Client: The target is a bacterial Lrp/AsnC family transcriptional regulator: MTVQAYILIQTDVGKAADVAKAIAALKGVTQSEDVTGPYDVIVRAEARSVDELGRLVIAEVQALEGISRTLTCPVVHI

The starting binder is a nanobody, numbered sequentially along its chain: EVQLVESGGGLVQAGGSLRLSCVASGITVSTALLAWYRQPPGNERDWVATIYRTVTGYADSVKGRFTVSRDNAKNTLYLQMNSLEPEDTATYYCWDYDRRIWGQGTLVTVSS

The two are predicted to dock like this:
Amino acid sequence: MTVQAYILIQTDVGKAADVAKAIAALKGVTQSEDVTGPYDVIVRAEARSVDELGRLVIAEVQALEGISRTLTCPVVHI
Amino acid sequence: EVQLVESGGGLVQAGGSLRLSCVASGITVSTALLAWYRQPPGNERDWVATIYRTVTGYADSVKGRFTVSRDNAKNTLYLQMNSLEPEDTATYYCWDYDRRIWGQGTLVTVSS
Repeated sequence: MTVQAYILIQTDVGKAADVAKAIAALKGVTQSEDVTGPYDVIVRAEARSVDELGRLVIAEVQALEGISRTLTCPVVHI
Repeated sequence: EVQLVESGGGLVQAGGSLRLSCVASGITVSTALLAWYRQPPGNERDWVATIYRTVTGYADSVKGRFTVSRDNAKNTLYLQMNSLEPEDTATYYCWDYDRRIWGQGTLVTVSS
């Protein structure tokens, strides 16, 4: 009874570690790591519903200063 | 001992301003991951704003009206609330994410 997603995040220069730490503390976030490559932070998040995931992860993550782009990848279960 | 104590709440008319304070003991405000939450009457606590080092964030409902800040010398977190609306009526709490500690809250009532 949970939904999961990965969120790929680009940050402003020099902010990846601080952004990753701030995101790690948000409700529903299970992993948050600064990384190398085309994105700067990769987040795994869970919620009880798609609406809750959207509200908590997208709105709260995207509300942080220093984030320039996010890409949300819902996990597929079959 | 670790403690967060909020103050500055009160009754204010719509369109008015208030500044809330959260005084910390046993926590260094300049390096802590801190937030403001609010609990409207009969509802769950909602996130308002976060501050950590160089990163801040605001809920859409308060962006542009509220500003989170800190005074490191006084070890105090602030929330400046401008253009207050009746929907902002709530008990406001500060929160330390790492230590999982709430303050006791301060009531803000916005009258029309």

Where does it sit?

Consultant: Against the target's helical residues K15, D18, V19, K21, A22, A24, A25, A59, E60 and A63, near loop residues L26, K27, R48, L64 and E65. All structures and all verdicts on binding come from computation rather than measurement. Each round is compared with the parent sequence, the best design so far.

Client: In the binder's CDR2, R53 packs against target D18 and forms a salt bridge with it. What does R53Y do?

Consultant: It ranks worse, and no reliable pose emerges. Tyrosine has no positive charge to offer the aspartate, which probably explains the loss.

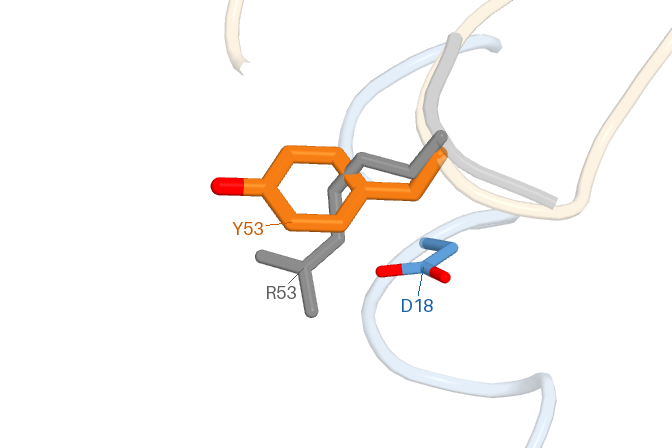
R53Y beside target D18, with the old side chain gray, the new one orange and the target blue. Dashes in these pictures mark polar contacts in a single prediction; the discussion ignores those that don't recur across predictions.

Client: Binder Y58 in CDR2 shares a backbone hydrogen bond with target A63, and Y97 in CDR3 rests on target A25. What about Y58W with Y97V?

Consultant: A predicted gain, so both enter the parent sequence. W58 only grazes the target, while V97 covers target A24 and A25. In the binder's framework, Y37 bonds to the target's A25 backbone and W47 reaches target L26 and L64, though binder V55 leaves L64. The smaller valine may allow closer seating, but neither substitution is isolated.

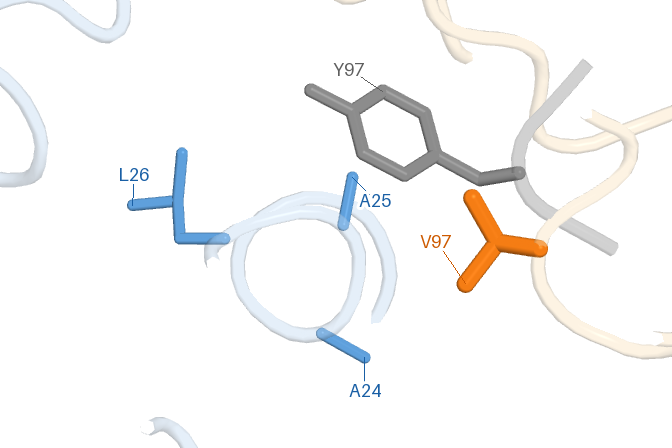
Y97V with target A24, A25 and L26.

Client: The binder's CDR1 residue L33 lies on target K21 and A22, while its T56 hydrogen-bonds to target E65 through backbone and side chain. How do L33Q and T56R fare?

Consultant: The pair ranks worse. Q33 trades packing for a hydrogen bond to the target's A22 backbone, R56 keeps only the backbone bond, and binder T50 leaves target A25. Either substitution could be responsible.

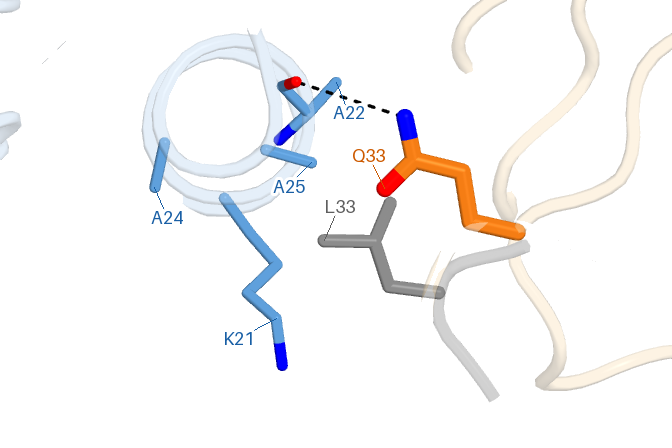
L33Q with target K21, A22, A24 and A25.

Client: Binder A59 brushes the target's own A59, and binder D98 forms a salt bridge with target K21. Suppose we combine A59N and D98N?

Consultant: The predicted loss is large, with no dependable pose. Neutralizing the lysine's partner is a plausible cause, though N59 may contribute.

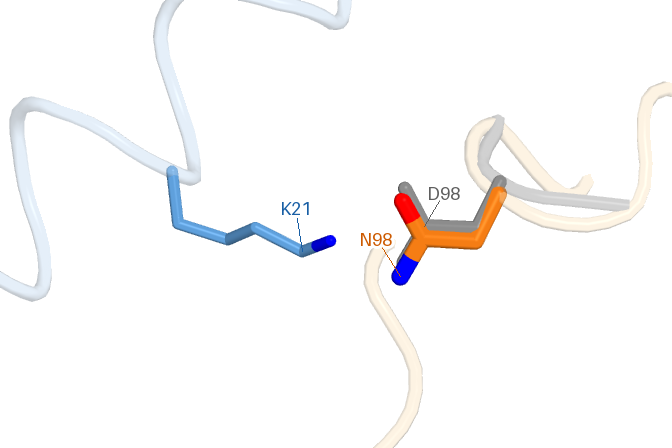
D98N near target K21, overlaid on the parent's pose.

Client: Binder Y52 lies across target D18, K21 and A22. And Y52G?

Consultant: It ranks far worse and cannot be placed with confidence. Glycine removes a broad ring that likely anchors CDR2 on this helix.

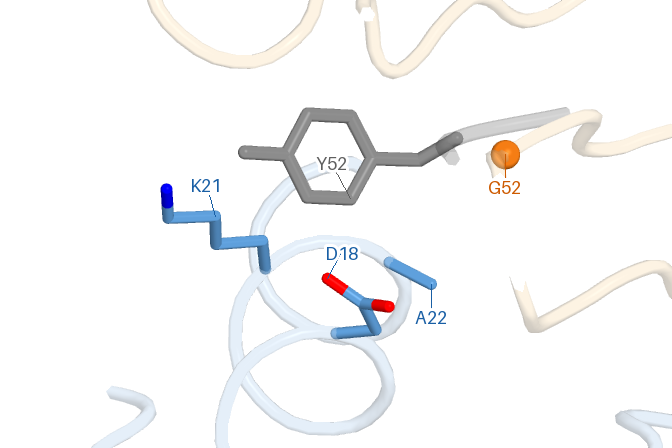
Y52G with target D18, K21 and A22.

Client: Binder T54 hydrogen-bonds to target K15 and D18, and binder G57 skims target A63 and L64. What follows from T54I with G57N?

Consultant: A large predicted loss, and an uncertain pose. Isoleucine lacks threonine's hydroxyl and asparagine may crowd the glycine's space, but their effects cannot be separated.

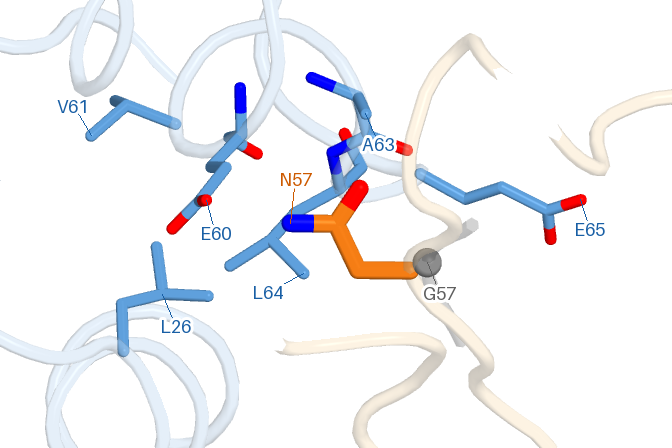
G57N overlaid on the parent's pose, near target E60, A63, L64 and E65.

Client: Take binder Y52, on the target helix, and D98, paired with target K21. How does Y52N with D98S rank?

Consultant: Far worse, without a trustworthy pose. The ring and the negative charge disappear together, and both may matter.

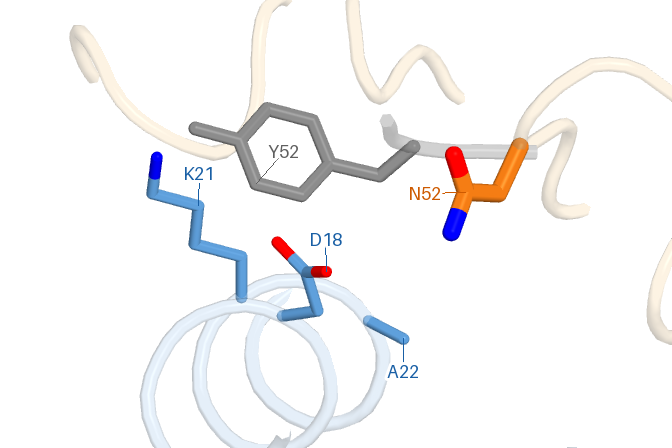
Y52N with target D18, K21 and A22.

Client: Binder V55 nestles against target D18, V19 and A22. What happens with V55T?

Consultant: It brings a large predicted loss, leaving the pose unresolved. Threonine has nearly valine's shape, so the likely problem is a hydroxyl buried against nonpolar groups.

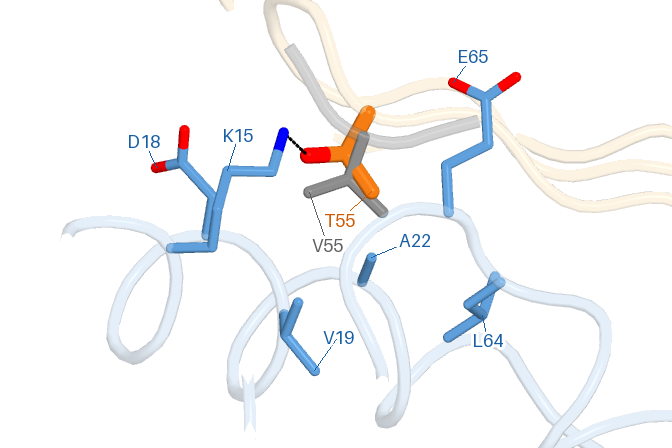
V55T among target K15, D18, V19, A22, L64 and E65.

Client: Binder A59 makes only slight contact with target A59. What about A59Y?

Consultant: It ranks better and joins the parent sequence. The ring packs on target A59 and E60, probably using surface that alanine cannot reach. Target K27 gains a hydrogen bond from the binder's R45 backbone and a salt bridge with binder D46, although binder T54 loses its bonds to target K15 and D18.

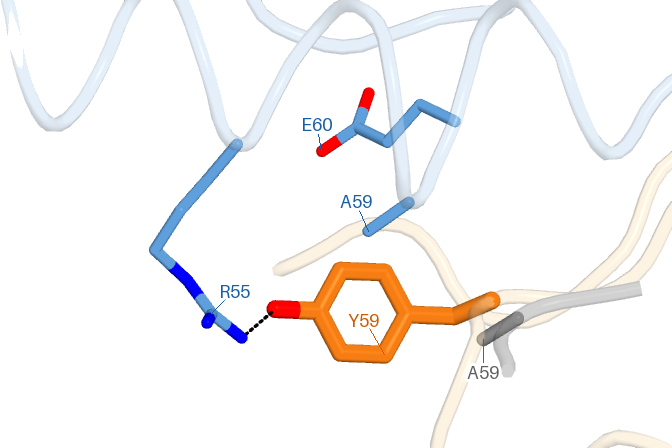
A59Y with target R55, A59 and E60.

Client: Binder W58 just grazes target A59, A63 and E65. And W58V?

Consultant: A large predicted gain, and V58 is carried forward. Valine itself only brushes target A63, but binder T54 recovers its bonds to target K15 and D18. Shedding a bulky, little-used ring may let CDR2 settle.

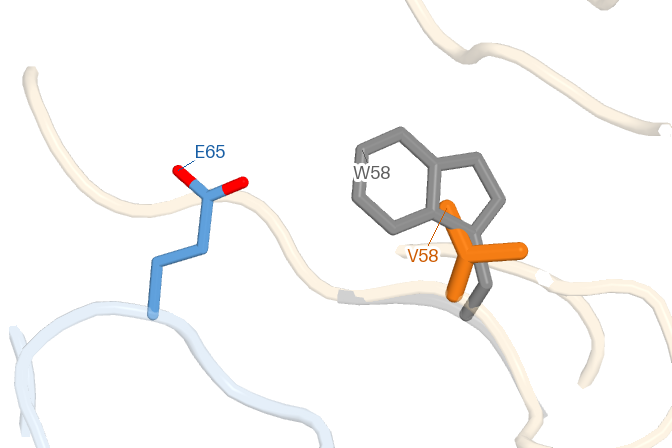
W58V near target E65.

Client: Binder L33 now covers target K21, A22, A24 and A25, and D98 still pairs with that lysine. How do L33K and D98S do?

Consultant: They rank far worse, with no convincing pose. Adding a positive charge near target K21 while removing its acidic partner could cause repulsion, though neither change is tested alone.

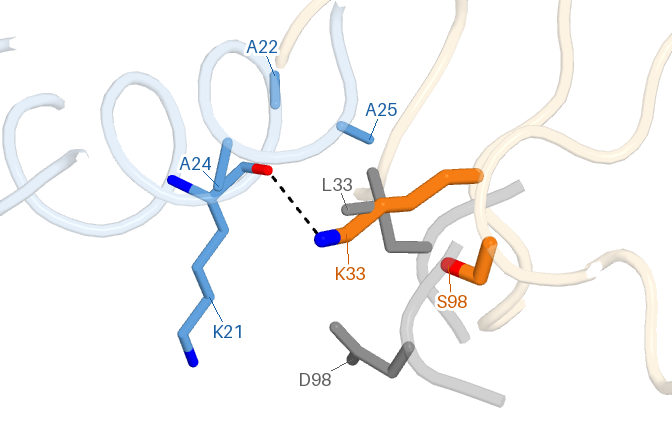
L33K and D98S with target K21, A22, A24 and A25.

Client: Binder T56 holds target E65 by backbone and side chain. What of T56S?

Consultant: The ranking is essentially unchanged, and the parent keeps threonine. Serine preserves both bonds, suggesting that the methyl group contributes little.

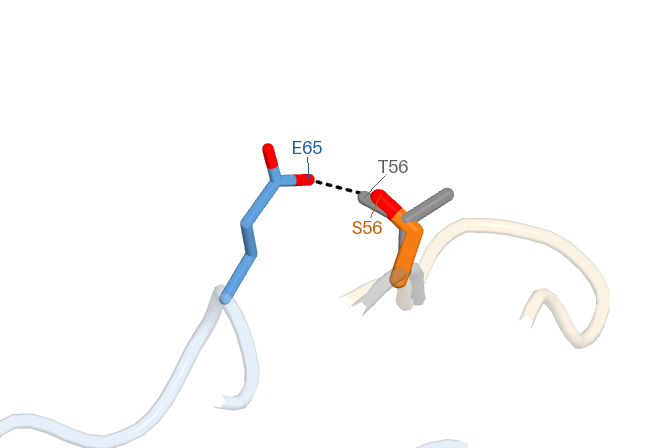
T56S beside target E65.

Client: In CDR2, binder T50 rests on target A25. What does T50Y give?

Consultant: A large predicted loss, with no clear placement. There is probably too little room for a ring between the binder and the target's helices.

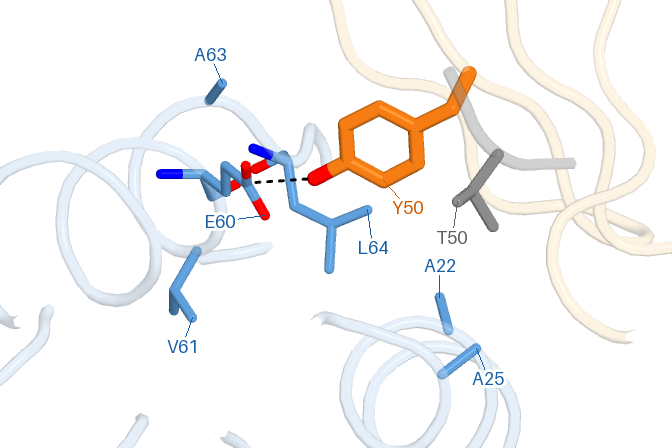
T50Y with target A22, A25, E60, V61, A63 and L64.

Client: Binder G57 lightly touches target A63 and L64. How about G57V alone?

Consultant: That ranks far worse, and the pose is unreliable. As with asparagine, a side chain may clash here or disturb a backbone shape that glycine permits.

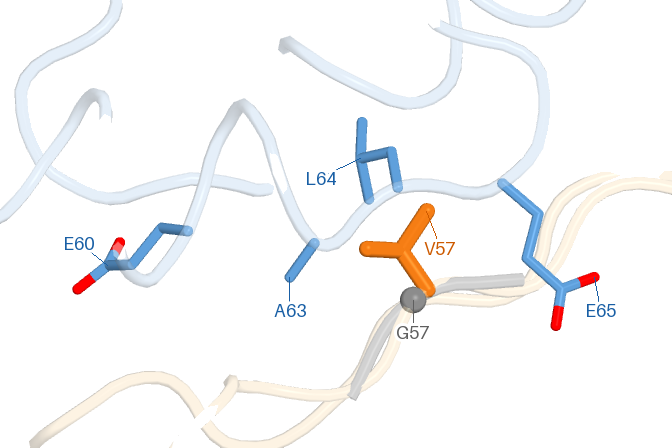
G57V overlaid on the parent's pose, near target E60, A63, L64 and E65.

Client: Back to binder L33, on the target's K21 and neighboring alanines. What does L33W do?

Consultant: The predicted loss is large, and no credible pose appears. Tryptophan is hydrophobic but probably too bulky for the space leucine fills.

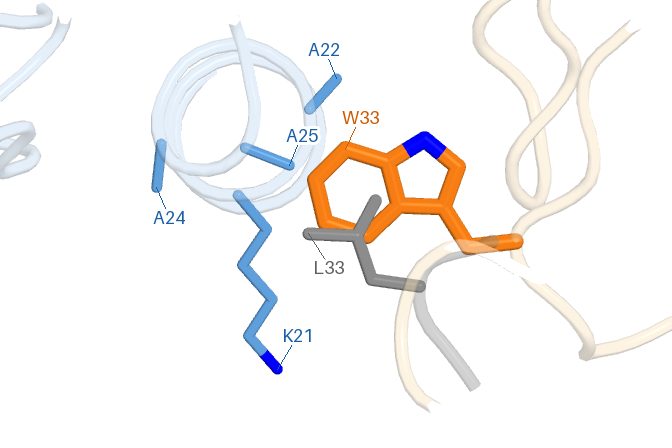
L33W with target K21, A22, A24 and A25.

Client: Binder V97 packs on target A24 and A25. And V97L?

Consultant: It ranks far worse. Leucine touches the same alanines, yet binder Y37, R45 and D46 all lose their bonds to target K27. The longer side chain may hold the framework away from that loop.

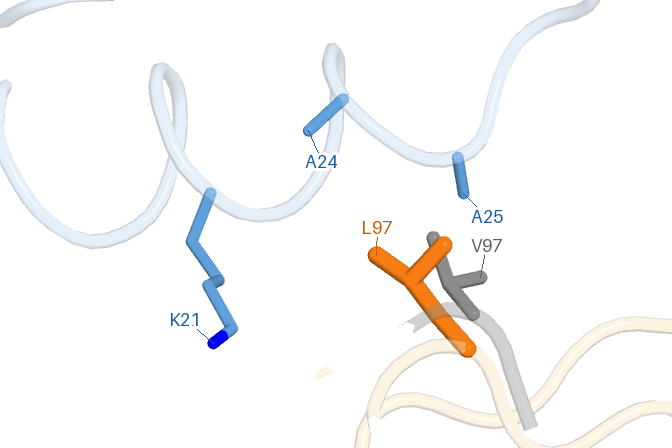
V97L with target K21, A24 and A25.

Client: Binder V58 has only a glancing contact with target A63. What about V58P?

Consultant: A large predicted loss. Proline keeps that touch, but binder D46 loses its salt bridge with target K27, W47 its packing on target A63, and T54 its backbone bond to target K15. Proline's constrained backbone may distort CDR2.

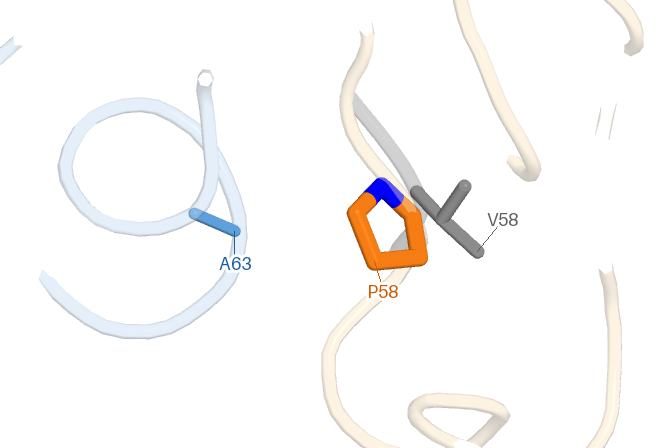
V58P beside target A63.

Client: Binder T54 bonds to target K15 and D18, and T56 to target E65. How does T54Y with T56H compare?

Consultant: It ranks far worse. H56 retains both bonds, whereas Y54 gives up threonine's and merely grazes target E65. That points toward position 54, without isolating it.

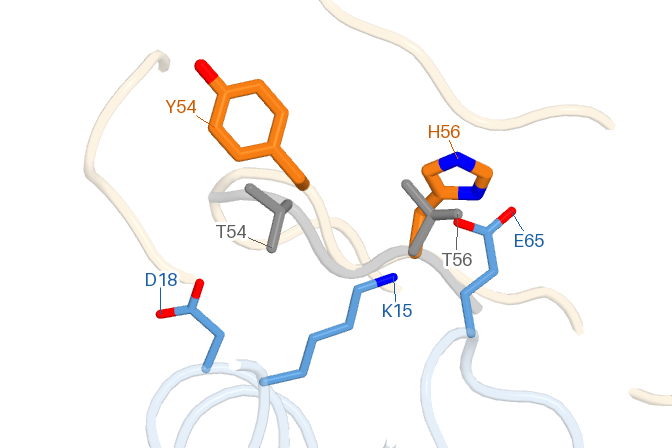
T54Y and T56H with target K15, D18 and E65.

Client: Binder V97 sits on target A24 and A25. What happens with V97M?

Consultant: A large loss is predicted. Methionine still packs there, but binder Y37 and R45 lose their bonds to target K27, and binder E44 its salt bridge with target R48. As with leucine, extra length seems to displace the framework.

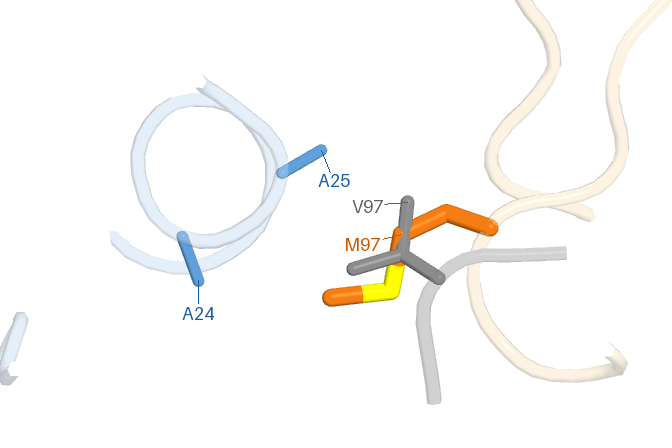
V97M with target A24 and A25.

Client: Which design comes out best overall?

Consultant: The round 10 design, carrying Y58V, A59Y and Y97V relative to the start. It ranks far better than the starting nanobody and has a confidently predicted interface: EVQLVESGGGLVQAGGSLRLSCVASGITVSTALLAWYRQPPGNERDWVATIYRTVTGVYDSVKGRFTVSRDNAKNTLYLQMNSLEPEDTATYYCWDVDRRIWGQGTLVTVSS

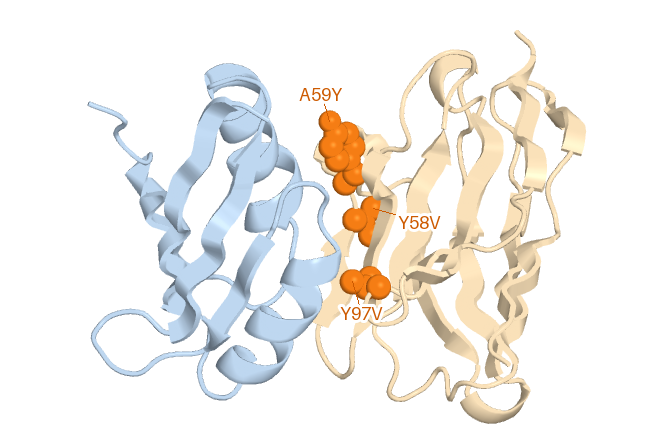
The final complex, with the target pale blue, the binder pale orange and the changed side chains as orange spheres.

Client: So what does this target want from a binder?

Consultant: The predictions favor closely fitted packing on its alanine-rich helix, from binder L33, a small T50, aromatic Y52, nonpolar V55 and compact V97. Binder W47 and Y59 cover the neighboring surface around target E60.

Around that packing, they favor matching charges and hydrogen bonds: binder R53 and T54 for target D18, T54 also for target K15, and threonine or serine at binder 56 for target E65. Binder D98 pairs with target K21, though it is never changed alone. The framework counts too, with binder Y37, E44, R45 and D46 engaging target K27, and E44 also reaching target R48.

On the binder, the predictions favor keeping glycine at 57 and valine at 58. They argue against large rings at 33 or 50, longer side chains at 97, a hydroxyl at 55, proline at 58, and losing the ring at 52 or the charge at 53.